Biochemist: The target is an NADP-binding domain protein of the 6-phosphogluconate dehydrogenase type, from Pseudomonadota: MPRVAFIGLGRMGHGMAGRYLDAGFTVTLWNRSKAKAEDLIARGATWATSPEDAAIDADAVVTMVADDGASRAVWLGPKGAAKTAKAGTIAIECSTVSYDHVREMGRELNARGLIYVDCP

The starting nanobody, numbered sequentially, is: QVQLQESGGGLVQAGGSLRLSCAASGGTRSIFAMAWFRQAPGKAREFAAGIRSVGGKEDYEDSVKGRFTISRDNAKNTMYLQMNSLKPEDTAVYYCAAKGLWNIDDDRNEDDYAYWGKGTQVTVSS

The predicted pose of the binder on its target:
């Protein structure tokens, strides 16, 4: 029932996206390389062309990307998820990012009506 | 943000029944699972029963399986625990707990539950 957009499919991100599928979520994926998504797509996940596209109709958007810069780009960049995520969408940051980045992103995404959560 | 309030506790004879309620309010759209944890006198708090908002998967600790039934009313954002065939060892404070969409593994780990009620006492006399 819940729809999750999952952004970032490194080793840990790929595993976590799989756990969302196992938990019964409808999963939409984006990653810089589509090849890392192929097995998850075979399991029923949908591919998105950008973070912006992935966030359409999502209940939650999960990011697991490499660093502060990548996180900012996938949220607030030209094709970022924040352009299409509706007010009330849960923005779940699972990336390894700095404390200052989490504070800044929280401020900016909350101002857009998103509910920003730092994932342990 | 999410607030939980338990009700329905009380004193009951062994073999009797009680129904606990847990009303959720606030940002309930973020909830992945809700659970009842219980703490008997002098013991650590432990998982009793849980239910996921996704798929409605129910989970029961072995000592309550077959006697307790967990359910939820989505319209009221309320979880229920029907407790039948109660035993003196079921005596405990029962806590309602909820975890968010960011904790989707191990529904029995209390550390993953971000939101807690104040608890309701259940006392089962012999």
């Amino acid at each position: 029932m819940p729809r999750v957009a999952f952004i970032g499919l490194g080793r840990m991100g790929h595993g976590m996206a799989g756990r969302y599928l196992d938990a019964g979520f409808t999963v939409t994926l984006w990653n810089r390389s589509k090849a890392k998504a192929e097995d998850l797509i075979a399991r029923g996940a949908t591919w998105a062309t950008s973070p912006e596209d992935a966030a359409i109709d999502a209940d939650a958007v999960v990011t697991m990307v490499a660093d502060d810069g990548a996180s900012r780009a996938v949220w607030l960049g030209p094709k970022g998820a924040a352009k299409t995520a509706k007010a009330g969408t849960i923005a779940i940051e699972c990336s390894t990012v700095s404390y200052d980045h989490v504070r800044e992103m929280g401020r900016e995404l909350n101002a857009r009506g998103l509910i920003y959560v730092d994932c342990p | 943000q999410v607030q939980l309030q338990e009700s329905g506790g009380g004193l009951v004879q062994a073999g009797g029944s009680l129904r606990l309620s847990c009303a959720a309010s606030g940002g309930t759209r973020s909830i992945f699972a809700m659970a009842w944890f219980r703490q008997a006198p002098g013991k650590a708090r432990e998982f009793a029963a849980g239910i996921r908002s996704v798929g409605g998967k129910e989970d029961y600790e072995d000592s309550v399986k077959g006697r307790f039934t967990i359910s939820r009313d989505n319209a009221k954002n309320t979880m229920y625990l029907q407790m039948n065939s109660l035993k003196p060892e079921d005596t405990a404070v029962y806590y309602c707990a909820a975890k968010g969409l960011w904790n989707i593994d191990d529904d029995r780990n209390e550390d993953d539950y971000a939101y807690w009620g104040k608890g309701t006492q259940v006392t089962v006399s012999s």

Where is the site?

Structural biologist: It spans the target's helical Arg19, Tyr20 and Ala23, loop residue Phe25, and strand residues Ile90, Ile92 and Val117. All structures and binding outcomes here are predicted, not measured. We'll name mutations in the binder and their contacts on the target.

Biochemist: Valine 54 in CDR2 touches target Pro2, Gly24 and Phe25. Leucine 101 in CDR3 touches Phe25 and makes a backbone hydrogen bond to Tyr20. Is valine 54 to alanine with leucine 101 to tyrosine worth it?

Structural biologist: Probably not; predicted binding falls sharply. No reliable pose emerges, and either mutation could be responsible.

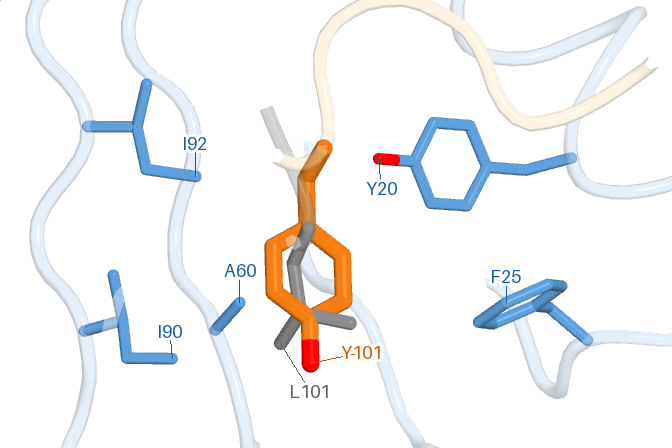
Leucine 101 to tyrosine near Tyr20 and Phe25, with the old side chain gray, the new orange and target residues blue. Throughout, dashed lines are the polar contacts of just the one model drawn; some don't hold up in repeat predictions, and the text doesn't count them.

Biochemist: Tryptophan 102 contacts Ile92, Val117 and Pro120; isoleucine 104 contacts Arg19, Tyr20 and Phe25; aspartate 105 salt-bridges Arg19. Should mutating them to tyrosine, tyrosine and tryptophan, respectively, weaken binding?

Structural biologist: Yes, greatly, by prediction. The placement is uncertain, but losing the charge pair while reshaping two hydrophobic contacts may be too much.

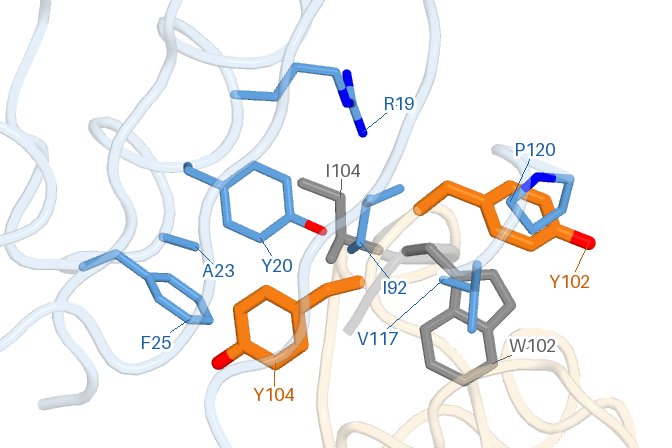
Tryptophan 102 and isoleucine 104 to tyrosine, near target Tyr20, Ile92 and Val117.

Biochemist: True or false: valine 54 to alanine alone, at that Pro2, Gly24 and Phe25 contact, would outperform the parent.

Structural biologist: False, it's expected to underperform, with no dependable pose. Alanine is probably too short to cover that loop.

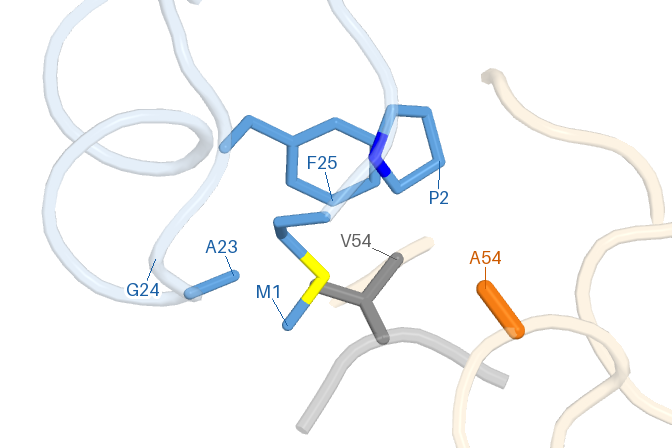
Valine 54 to alanine, near target Pro2, Gly24 and Phe25.

Biochemist: Phenylalanine 32 in CDR1 meets Ala23 and Phe25, arginine 52 grazes Ala23, and leucine 101 meets Tyr20 and Phe25. Worth mutating them to methionine, asparagine and phenylalanine?

Structural biologist: Probably not; computed binding drops steeply. Without a trustworthy pose, I can't separate the causes.

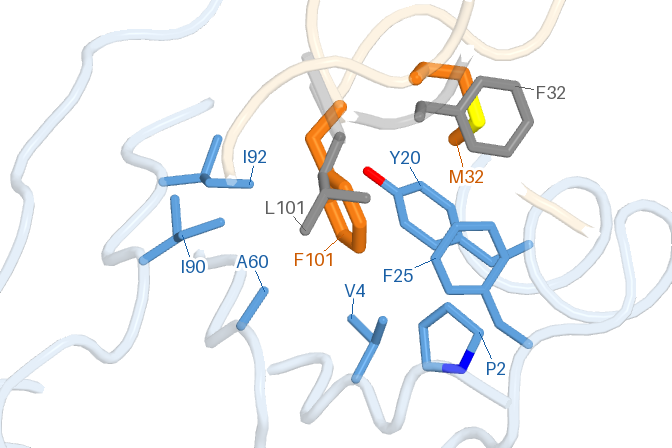
Phenylalanine 32 to methionine and leucine 101 to phenylalanine, near target Tyr20 and Phe25.

Biochemist: Serine 30 touches Ile90, glycine 55 has no steady partner, and isoleucine 104 meets Arg19, Tyr20 and Phe25. Should mutating them to isoleucine, arginine and leucine weaken binding?

Structural biologist: No, this variant is predicted to bind far better and becomes the parent. Ile30 keeps Ile90, Arg55 reaches Met1, and Leu104 keeps Arg19 and Tyr20. Binder Leu101 also gains Ile92, and Trp102 gains Cys119. More extensive hydrophobic packing may explain it, though no single mutation can take credit.

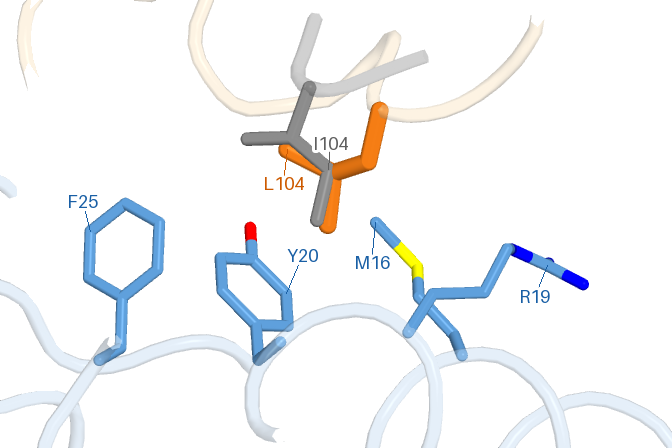
Isoleucine 104 to leucine, near target Arg19 and Tyr20.

Biochemist: Valine 54 covers the target's Phe25 loop, arginine 55 its Met1, and leucine 104 its helix. True or false: mutating them to glycine, tyrosine and tyrosine would outperform the parent.

Structural biologist: False, it's predicted to underperform badly, with no convincing pose. Glycine removes valine's packing surface, as alanine partly does, and the tyrosines may add to the cost.

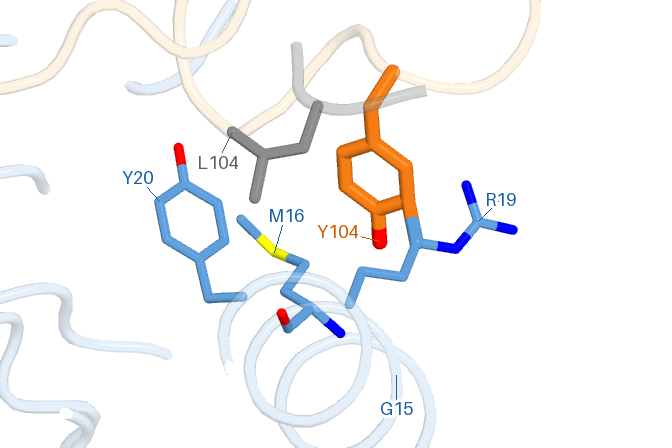
Leucine 104 to tyrosine, near target Met16, Arg19 and Tyr20.

Biochemist: Arginine 29 hydrogen-bonds to Gly88's backbone, and isoleucine 30 rests on Ile90. Is arginine 29 to tyrosine with isoleucine 30 to leucine worthwhile?

Structural biologist: Probably not; a large loss is predicted. The pose is unresolved, but tyrosine may miss that hydrogen bond, or leucine may fit less well.

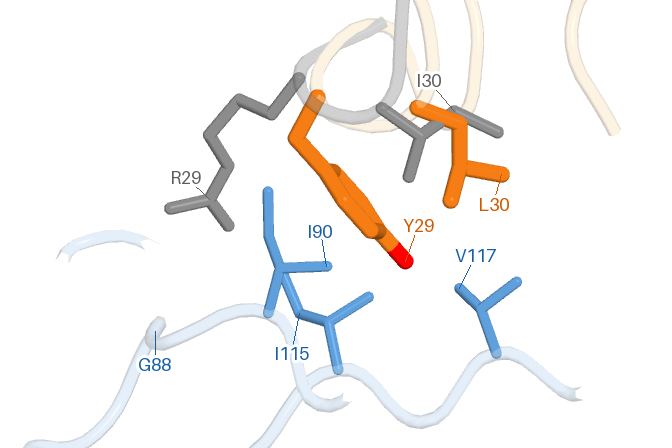
Arginine 29 to tyrosine and isoleucine 30 to leucine, overlaid on the parent's pose near target Gly88 and Ile90.

Biochemist: Arginine 52 brushes Ala23, while leucine 104 lies against Arg19 and Tyr20. Should mutating them to histidine and asparagine weaken binding?

Structural biologist: Yes, modelled binding is far worse. Neither new residue holds a contact, and the pose shifts, with binder Arg29 leaving Gly88 for Met1 and Asp59. Polar asparagine plausibly suits the helix's nonpolar surface poorly.

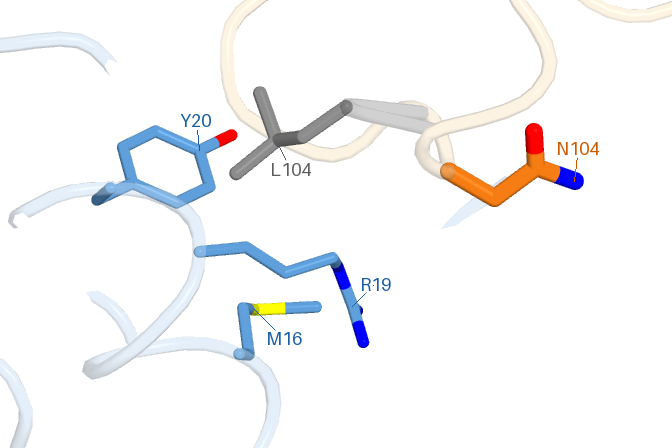
Leucine 104 to asparagine, near target Arg19 and Tyr20.

Biochemist: Aspartate 112 has no stable target contact. True or false: aspartate 112 to lysine would outperform the parent.

Structural biologist: True, it's predicted to bind better, and it carries forward. Lysine has no stable partner either, so contacts don't explain the gain; longer-range electrostatics might.

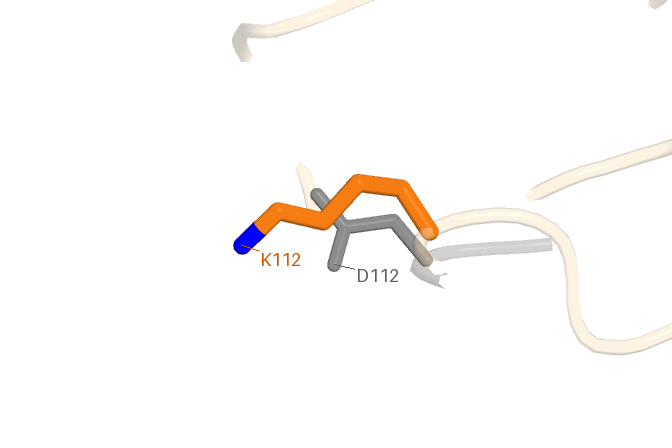
Aspartate 112 to lysine, with no target residue close enough to draw.

Biochemist: Arginine 29 holds Gly88, arginine 52 skims Ala23, and leucine 104 covers Arg19 and Tyr20. Worth mutating them to threonine, lysine and alanine?

Structural biologist: Probably not; expected binding falls a long way, leaving no credible pose. The shorter side chains at 29 and 104 may not reach their partners.

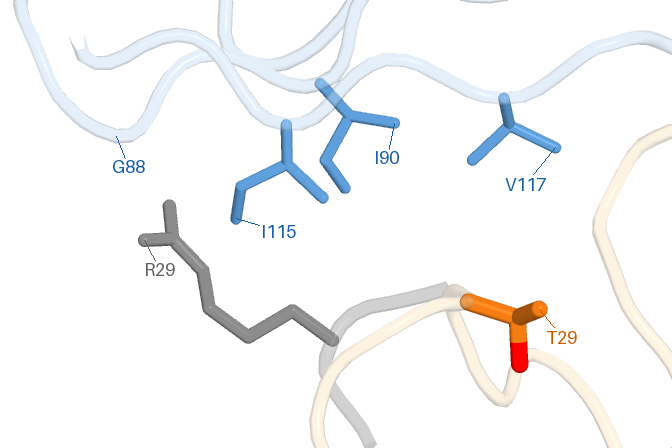
Arginine 29 to threonine, overlaid on the parent's pose near target Gly88 and Ile90.

Biochemist: Tryptophan 102 now touches Val117, Cys119 and Pro120, leucine 104 touches Arg19 and Tyr20, and aspartate 105 only grazes Arg19. Should mutating them to histidine, isoleucine and tyrosine weaken binding?

Structural biologist: Yes, predicted binding is worse. In a shifted pose, His102 meets Ile92 and Val117, Ile104 adds Met16, and Tyr105 leans on Arg19. The smaller, more polar histidine gives up Cys119 and Pro120, which may contribute.

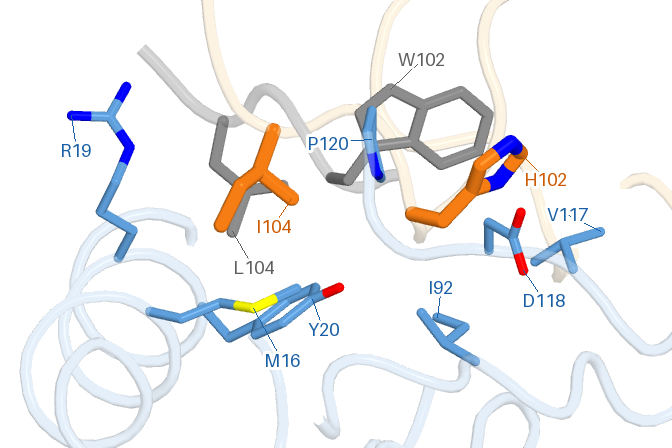
Tryptophan 102 to histidine and leucine 104 to isoleucine, near target Tyr20, Ile92 and Val117.

Biochemist: True or false: arginine 29 to glutamine, at the Gly88 contact, plus leucine 104 to lysine, against Arg19 and Tyr20, would outperform the parent.

Structural biologist: False, it's computed to do far worse. No pose is secure, but lysine could be repelled by target Arg19, and glutamine lacks arginine's reach.

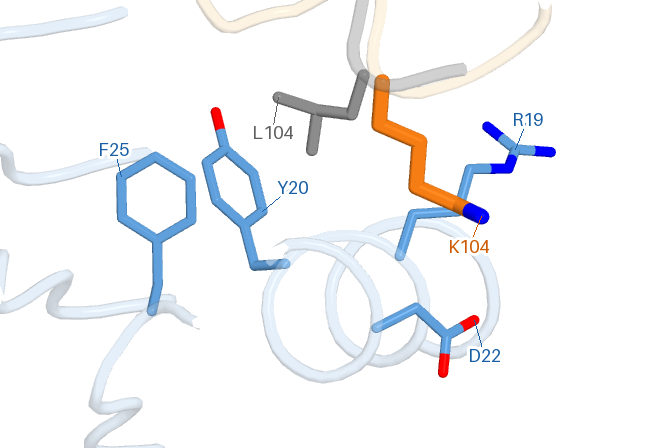
Leucine 104 to lysine, overlaid on the parent's pose near target Arg19 and Tyr20.

Biochemist: Phenylalanine 32 sits against Ala23 and Phe25. Is phenylalanine 32 to leucine worth it?

Structural biologist: Probably not; predicted binding falls heavily. Leucine keeps Phe25 but loses Ala23, and binder Arg55 moves from Met1 to Gly24. The flat ring probably spans both partners better.

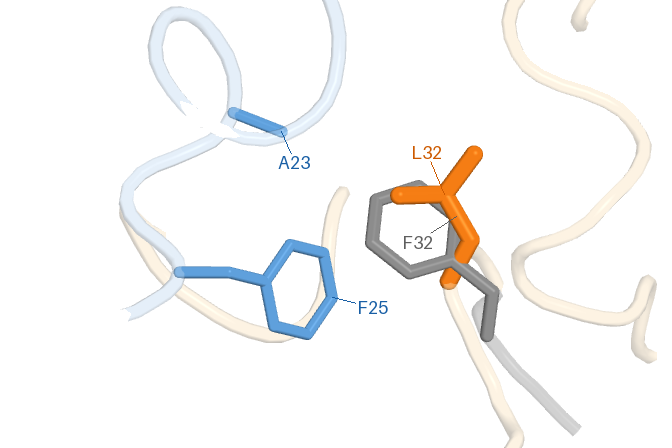
Phenylalanine 32 to leucine, near target Ala23 and Phe25.

Biochemist: At those same contacts, should phenylalanine 32 to tyrosine bind worse than the parent?

Structural biologist: Yes, far worse in the prediction. Both contacts persist, though binder Arg55 loses Met1, so contacts explain little. Perhaps the added hydroxyl is costly to bury.

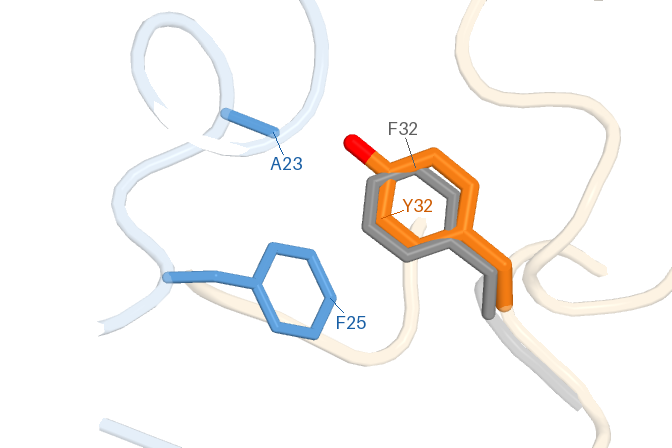
Phenylalanine 32 to tyrosine, near target Ala23 and Phe25.

Biochemist: In CDR2, neither serine 53 nor glutamate 58 steadily touches the target. True or false: mutating them to phenylalanine and threonine would outperform the parent.

Structural biologist: True, a gain is predicted, making this the parent. Neither new residue makes lasting contact, but binder Arg55 adds Gly24. The pair may act indirectly by adjusting the loop.

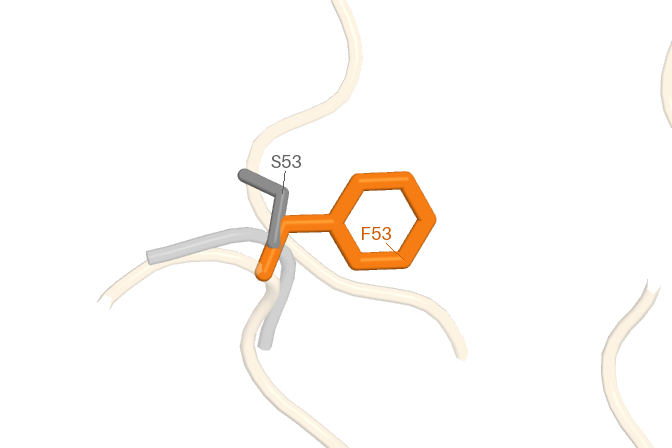
Serine 53 to phenylalanine, with no target residue close enough to draw.

Biochemist: Valine 54 meets Pro2, Gly24 and Phe25; leucine 101 meets Tyr20, Phe25 and Ile92; leucine 104 meets Arg19 and Tyr20. Worth mutating them to leucine, tyrosine and phenylalanine?

Structural biologist: Probably not; modelled binding drops sharply. Phe104 spreads further over the helix, but Leu54 keeps only Pro2, and Tyr101 trades Ile92 for Ile90. Binder Arg29 loses its hydrogen bond, and Lys112 approaches the target's similarly charged Arg19. The added bulk probably disturbs the surrounding fit.

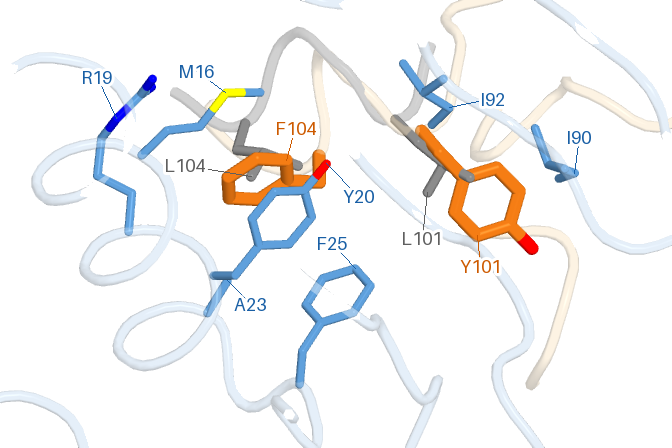
Leucine 101 to tyrosine and leucine 104 to phenylalanine, near target Arg19, Tyr20, Phe25 and Ile90.

Biochemist: Which design is best overall?

Structural biologist: The one carrying Ile30, Phe53, Arg55, Thr58, Leu104 and Lys112, predicted to bind far better than the start: QVQLQESGGGLVQAGGSLRLSCAASGGTRIIFAMAWFRQAPGKAREFAAGIRFVRGKTDYEDSVKGRFTISRDNAKNTMYLQMNSLKPEDTAVYYCAAKGLWNLDDDRNEDKYAYWGKGTQVTVSS

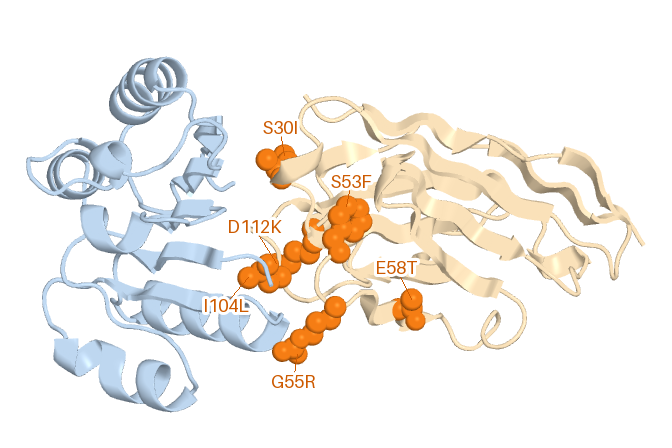
The final complex, target pale blue and binder pale orange, with side chains that differ from the start as orange spheres.

Biochemist: So what does this target want?

Structural biologist: The predictions favor closely fitted hydrophobic side chains. The clearest cases are the binder's Phe32 against Ala23 and Phe25, and Val54 against Pro2, Gly24 and Phe25. Combined mutations suggest aliphatic residues at 30, 101 and 104, and tryptophan's broad ring at 102. Around these, Arg29 hydrogen-bonds to target Gly88, Arg55 lies along Met1 and Gly24, and Asp105 pairs with Arg19. Lys112 and the Phe53–Thr58 pair appear to help indirectly.

The predictions disfavor leucine or tyrosine at 32 and alanine at 54. Less certainly, since these mutations never come alone, they disfavor replacing Arg29, shrinking Trp102, an aromatic at 101, and aromatic, polar or tiny residues at 104.